# Fitting a nanobody to the strands and helices of a FeoA-like domain

This site asks a binder to handle oily and polar chemistry side by side. Nonpolar side chains, which favor burial, lie among charged groups and backbone atoms that need a partner if they are taken out of water. The target is a ferrous iron transporter FeoA-like domain-containing protein from Eggerthellaceae, and the binder is a 126-residue nanobody. Every structure and every effect on binding here is a prediction model's presumably reasonable guess, and none is measured.

Target sequence: MGDEVMVLSEVKKNGVYHVKHLDGSDDLNRHLENLGFVPGESVTVVSRIAGNVIVNVKGSRVALSSELARNIVI

Starting nanobody: QVQLQESGGGLVAAGGSLRLSCAASGNIASFISVGWYRQAPGKERELVASIQRNGQINYADSVKGRFTISRDNAKNTVYLAMASLKPEDTAVYYCAADVTLSPLELAGIYRLIQYWGQGTQVTVSS

Folding the sequences together gives this model.
Amino acid sequence: MGDEVMVLSEVKKNGVYHVKHLDGSDDLNRHLENLGFVPGESVTVVSRIAGNVIVNVKGSRVALSSELARNIVI
Amino acid sequence: QVQLQESGGGLVAAGGSLRLSCAASGNIASFISVGWYRQAPGKERELVASIQRNGQINYADSVKGRFTISRDNAKNTVYLAMASLKPEDTAVYYCAADVTLSPLELAGIYRLIQYWGQGTQVTVSS
């Protein structure tokens, strides 16, 4: 069993996670980075429903759809 | 600006039932989420139950099967029906809502602001 990739849409528990990298298009990655989703940054998951997440990152409270959250590797 | 007002807390014997209400000044059908959190002394505030705008409901594992969240959009009110109450359910219960501050227009990302009520005490005696 090698290292398994886990994306933000797959988290099972609320809590603090850290960004490893982003897997989206260049435009999406740039927007996510501007919100604070950069390698090493803490992301606090505060609510989860069906892969959609509400998180705190860099002092902002943000709702992400599952489609976008799956681009954030943790 | 959204205001949230909880009511319905009190003292209840273990095994008993209680219904909390949260009246909102805004249109609750438009909130990204609305729900209930609780905080016991010395513990972190935890999510109890929430309803997303699309109607999806989430419960903390510790309350599944005992608590039921519902909303009445016409009355702008969210309810938490609590049954089979246990002493460990003793806490201050807060209504909270996540409301879009502004859409970011990149599909699926919303910047939010969170509003909180003042809390209502629930005490479950053994």

Residues are numbered sequentially along each chain, without an antibody numbering scheme. Each round alters the working design, the best one so far, and is compared with it.

At the start, the binder's CDR3 loop follows a target strand, with G108, Y110 and L112 making backbone hydrogen bonds to the target's S65, A63 and R61, respectively. Binder I109 rests against target L35, L64 and L68, while CDR2 gathers around target I49.

## CDR3 and the strand from R61 to S65

Round 1 combines Q56→V in CDR2 with G108→M and L112→W in CDR3, and predicted affinity is lower. Originally, Q56 touches target I49, G108 bonds to the S65 backbone, and L112 lies against target I54, R61, V62 and A63. The variant has no reliable pose, so its contacts are unknown. Crowding by the larger CDR3 side chains is plausible, but no single swap can be blamed. The starting sequence remains the working design.

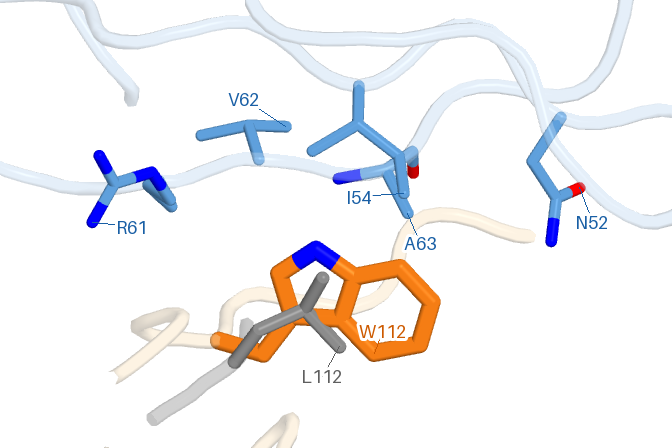
L112→W near target I54, R61, V62 and A63, with the old side chain gray, the new one orange and target residues blue. Each close-up shows one of several predicted models, with close polar atoms joined by dashes; the discussion ignores those that don't recur across predictions.

Round 2 makes L104→F and L112→E in CDR3. Predicted affinity falls, and neither is kept. L104 has no steady target contact to lose, whereas glutamate at 112 would put a charge where leucine covers a largely nonpolar patch. That could be costly even with target R61 nearby, though the swaps are not separated and the model cannot place the variant with confidence.

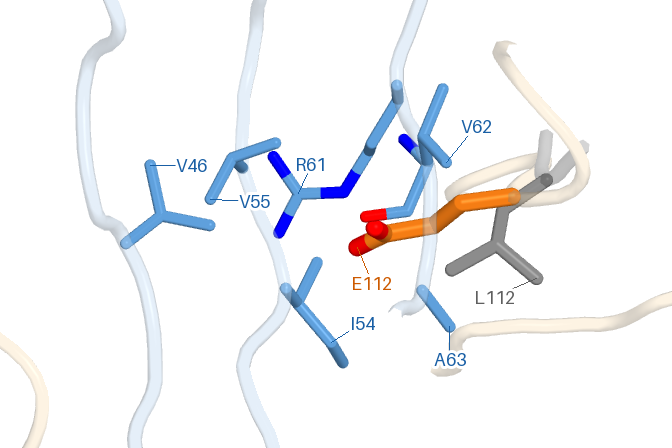
L112→E, laid onto the earlier design's pose, near target I54, R61, V62 and A63.

Round 3 tries G108→A alone, which lowers predicted affinity and is discarded. A single added methyl group leaves the model unsure how the proteins meet. Glycine takes little room and allows backbone angles that other residues resist, and either property might support its hydrogen bond to target S65.

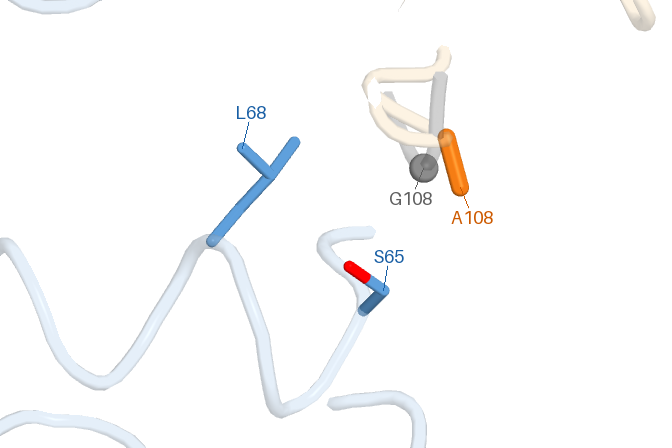
G108→A beside target S65 and L68.

In round 4, Y110→T, L112→A and Q114→G give lower predicted affinity and are dropped. All three shrink CDR3 side chains that touch the target: Y110 at A63, L112 around I54, and Q114 at R61. Lost packing is a reasonable inference, but without a trustworthy pose the cost cannot be divided among them.

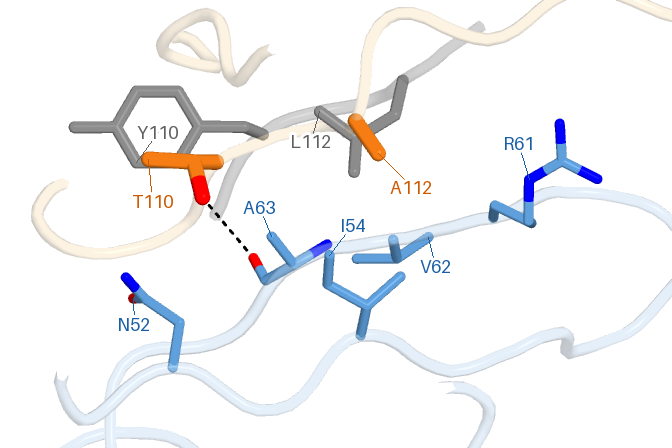
L112→A and Y110→T near target I54, R61, V62 and A63.

Round 5 introduces D98→P, and predicted affinity drops. In the working design, which stays as it is, this CDR3 aspartate forms a salt bridge with target R61. Proline removes the negative charge and also constrains the backbone. Either could matter, and the uncertain pose does not distinguish them.

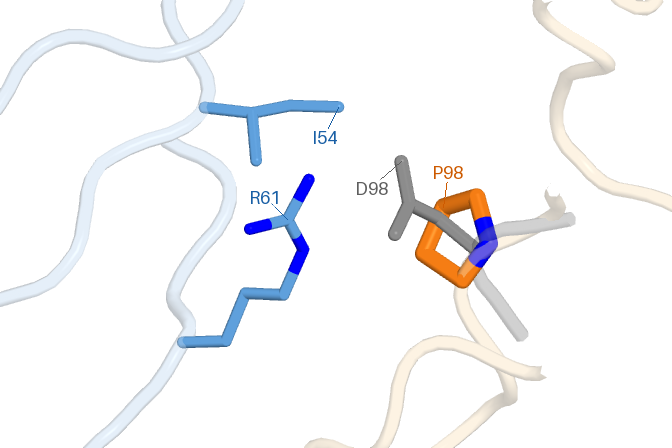
D98→P, laid onto the earlier design's pose, near target I54 and R61.

With G108→S in round 6, predicted affinity is lower, so glycine stays. No dependable pose shows whether the bond to target S65 survives. Serine is small and polar, yet it shares alanine's outcome, suggesting that the difficulty lies in having a side chain here at all.

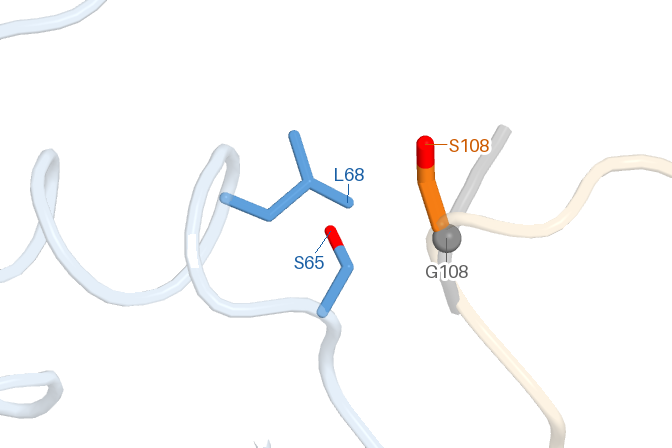
G108→S beside target S65 and L68.

Round 7 pairs G108→T with R111→S in CDR3. The result is lower predicted affinity, and the pair is set aside. R111 only grazes target L35, S60 and R61, and the variant's own contacts are unresolved. Threonine's branched side chain at 108 could account for the decline, but a contribution from 111 cannot be excluded.

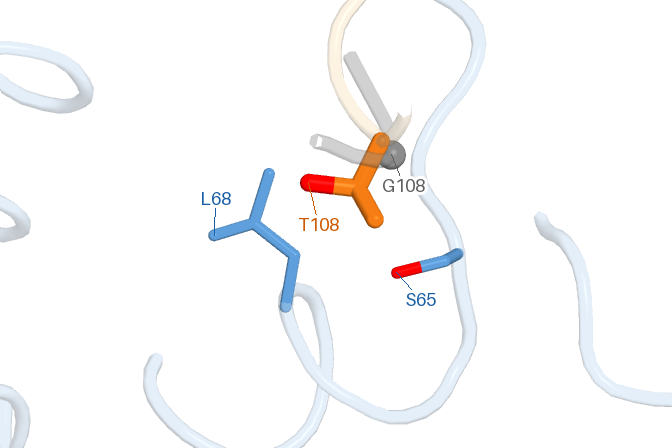
G108→T beside target S65 and L68.

Round 8 makes R111→D by itself; predicted affinity goes down and the swap is not adopted. An acid might seem a good neighbor for target R61, but no convincing pose emerges. The arginine's light contacts do not explain the loss. Perhaps a short, charged side chain sits poorly near target L35 or disturbs the loop.

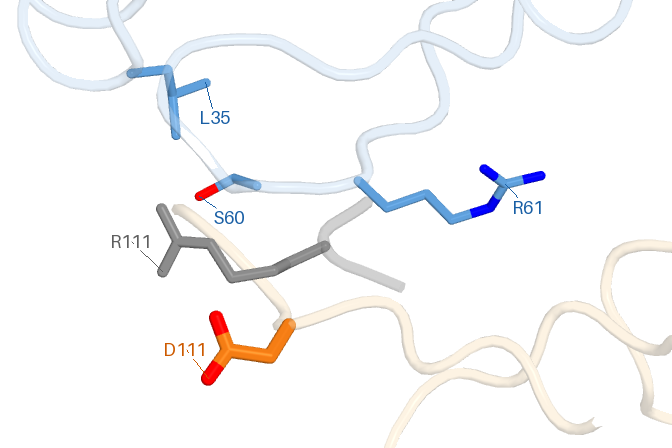
R111→D, laid onto the earlier design's pose, near target L35, S60 and R61.

Round 9 tests Q114→W, which yields lower predicted affinity and is left behind. Glutamine lies against target R61. Tryptophan can stack on arginine in principle, but its rigid rings may not fit beside an arginine already paired with binder D98. This remains a guess, since the variant's placement is uncertain.

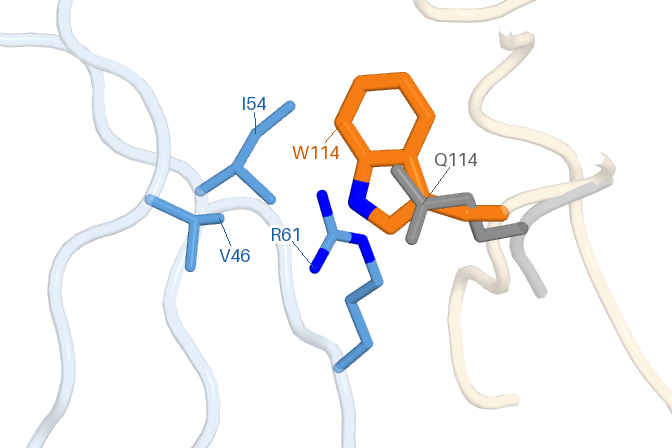
Q114→W, laid onto the earlier design's pose, near target V46, I54 and R61.

Round 10 brings together N58→D in CDR2 and Y110→I in CDR3, and predicted affinity is higher. Both enter the working design. Where N58 presses on target I49, D58 only brushes S47, R48 and I49. I110 loses tyrosine's packing on target A63 but keeps the backbone hydrogen bond.

The contacts alone do not explain the gain. Isoleucine favors an extended backbone, and aspartate may benefit from the positive charge of target R48, although no salt bridge appears. Neither swap can claim the credit alone.

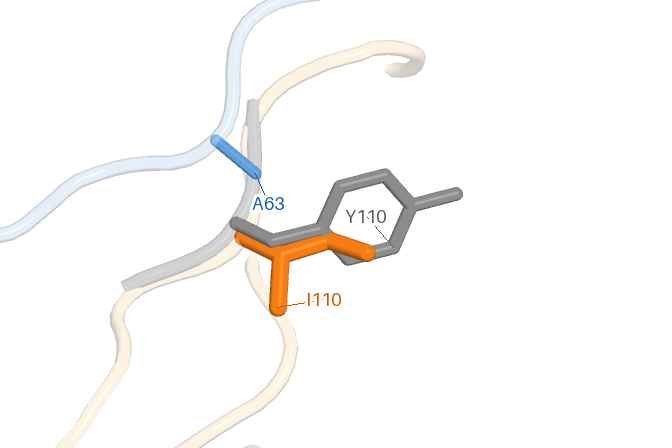
Y110→I beside target A63.

In round 11, Q52→S in CDR2 joins I110→S and R111→I. Predicted affinity is about the same, and the working design is unchanged. S52 still touches target I49, S110 keeps the backbone bond to A63, and I111 lightly meets L35, R61 and V62. Unless opposing effects cancel, position 110 seems to contribute mainly through its backbone, and 111 need not be positively charged.

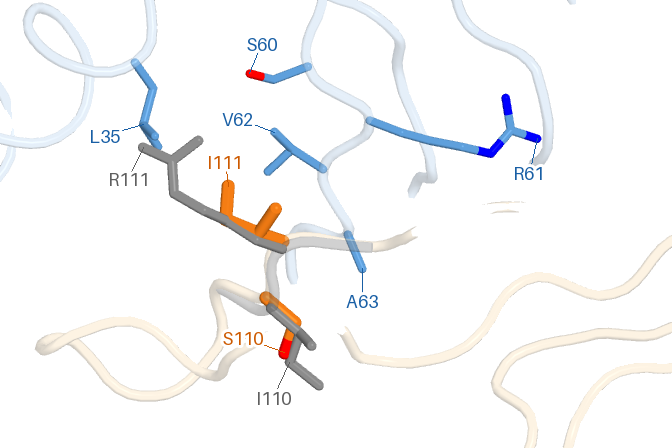
I110→S and R111→I near target L35, R61, V62 and A63.

## The helical face around H31

Round 12 changes one CDR3 residue, L106→Y, and raises predicted affinity. Leucine packs only against target H31, while tyrosine also reaches D27, L28 and L68. Elsewhere, binder R111 settles against target L35. A broad ring with a polar tip plausibly suits this mixed surface, covering leucines while remaining compatible with histidine and aspartate. Because the swap comes alone, the gain belongs to it, and Y106 is carried forward.

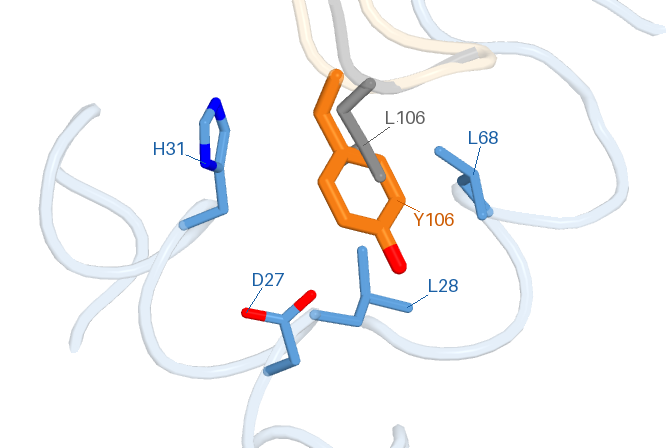
L106→Y among target D27, L28, H31 and L68.

## CDR1, CDR2 and the surface from I49 to I54

Round 13 makes I32→F in CDR1 with Q52→S and Q56→A in CDR2. Predicted affinity rises, and all three are kept. I32 hardly reaches target I54, but F32 lies against the target's N52, I54 and A63. Binder S52 maintains the contact with I49, and A56 fits against target A50, which Q56 only skims.

A larger residue may be filling a gap while smaller ones let CDR2 sit closer, though the shares are unknown. The gain comes despite binder R111 losing its packing on target L35 and binder L112 losing its packing on V62.

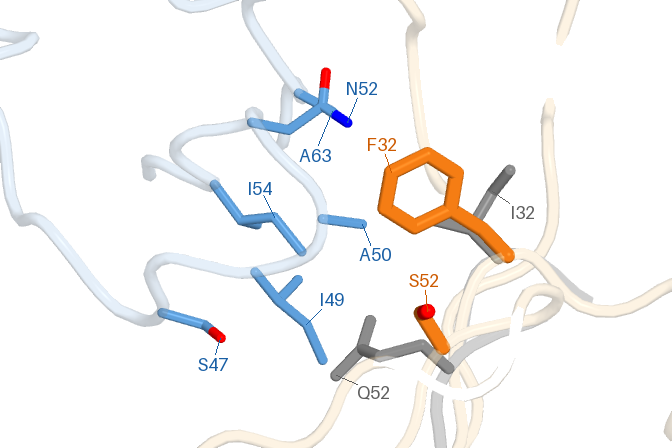
I32→F and Q52→S near target I49, A50, N52, I54 and A63.

Round 14 combines I57→T in CDR2 with A107→P in CDR3, giving higher predicted affinity and a new working design. Position 57 only grazes target I49 before and after, as 107 does L68, so contacts offer no explanation. Proline might steady the loop between Y106 and G108, and threonine might suit a partly exposed position, but both ideas are inferences.

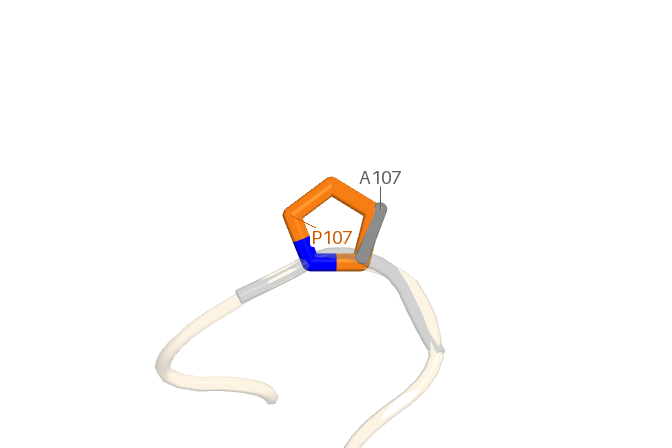
A107→P, with no target residue close enough to be drawn.

## The CDR3 contact surface and its margins

Round 15 introduces A29→S in CDR1 with I110→T and I113→R in CDR3. Predicted affinity is essentially unchanged, and none is adopted. Positions 29 and 113 have no steady target contact in either form, and T110 preserves the backbone bond to target A63. Threonine's tolerance here suggests that the loss in round 4 owed more to the swaps at 112 or 114, although the surrounding sequence now differs.

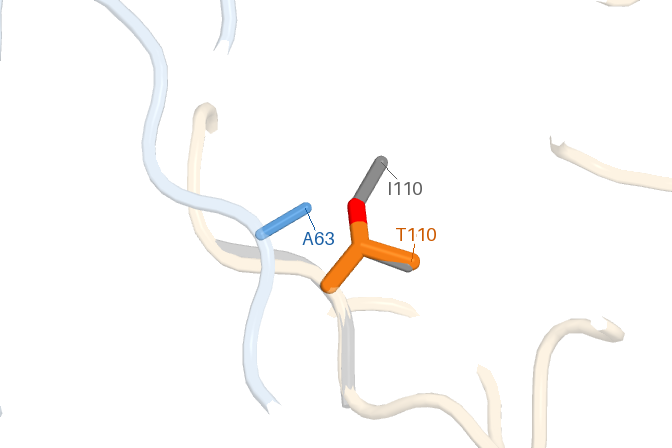
I110→T beside target A63.

Round 16 makes I51→L in CDR2 together with Y106→T and L112→M. Predicted affinity is much lower, so the working design stands. Position 51 remains barely in touch with target I49. T106 hydrogen-bonds to target H31 but gives up tyrosine's broad packing. M112 keeps the backbone bond to R61 and the contact with I54, trading packing on R61 for V62 and A63.

Binder D98 and R111 gain packing on target R61 and L35, respectively, while framework L47 loses target S47. Given round 12, removing the tyrosine ring is the likeliest cause of the fall, though the other swaps may contribute.

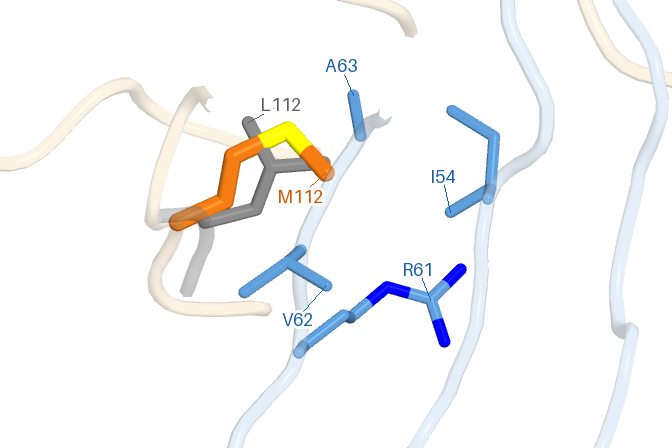
L112→M near target I54, R61, V62 and A63.

Round 17 pairs T57→D with G108→Y, and predicted affinity falls sharply; both are discarded. D57, like threonine, scarcely touches target I49. Y108 gains packing on target L68, but the backbone bond to S65 disappears, as does the hydrogen bond from framework Y37 to target R61. A side chain at 108 may push the loop out of position, which fits every replacement tried there. The new charge at 57 could add to the cost.

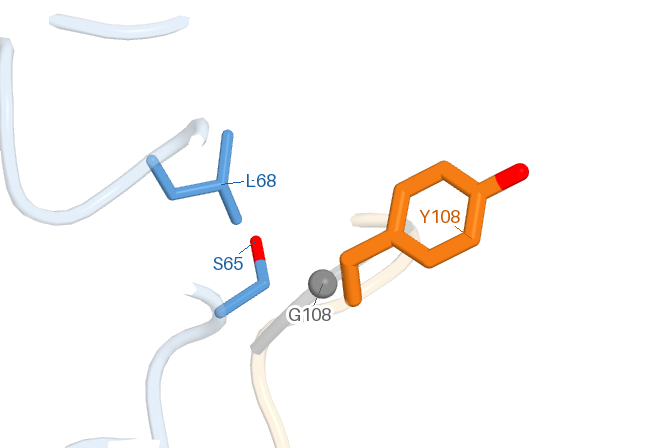
G108→Y beside target S65 and L68.

In round 18, A29→S and the CDR3 swap E105→R leave predicted affinity about level, and neither is kept. Position 29 still makes no steady contact. E105 only brushes target H31, whereas R105 forms a salt bridge with D27. Binder L104 gains packing on target L35, and Y106 exchanges its packing on D27 for hydrogen bonds to D27 and the L28 backbone. These polar contacts may merely replace bonds to water, leaving little net benefit.

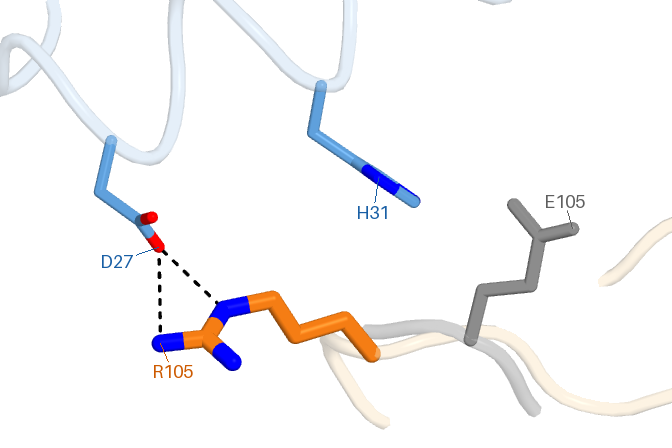
E105→R near target D27 and H31.

## The whole interface

The best design overall is the one from round 14, carrying I32→F, Q52→S, Q56→A, I57→T, N58→D, L106→Y, A107→P and Y110→I. Its predicted affinity is far higher than that of the starting nanobody, and its modelled interface is moderately confident.

Final nanobody: QVQLQESGGGLVAAGGSLRLSCAASGNIASFFSVGWYRQAPGKERELVASISRNGATDYADSVKGRFTISRDNAKNTVYLAMASLKPEDTAVYYCAADVTLSPLEYPGIIRLIQYWGQGTQVTVSS

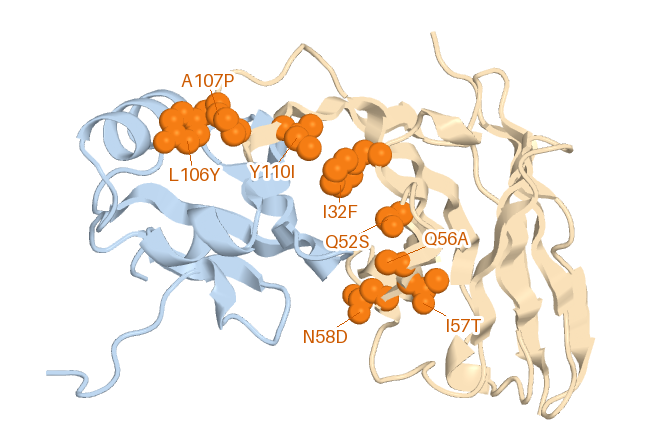
The whole final complex, with the target pale blue, the binder pale orange and side chains that differ from the start as orange spheres.

The predictions favor a CDR3 that pairs its backbone with target S65, A63 and R61 through binder positions 108, 110 and 112. They favor glycine at 108, while 110 appears to accept isoleucine, serine or threonine. Leucine is the safest choice at 112, although its replacements always came with other swaps. Around target R61, the favored design keeps the D98 salt bridge, the Y37 hydrogen bond and the packing of Q114.

On the helical face, the predictions favor tyrosine at binder 106, beside the nonpolar I109, which is never varied. On the strands, they favor F32 against target I54 together with small CDR2 residues against I49 and A50. The pairs D58 with I110 and T57 with P107 are likewise supported only as combinations.

The predictions argue against any side chain tried at 108, proline at 98, aspartate at 111, tryptophan at 114 and, less directly, losing the ring at 106. Above all, they favor broader packing that leaves the backbone pairing intact, while extra polar contacts at the margin bring no clear gain.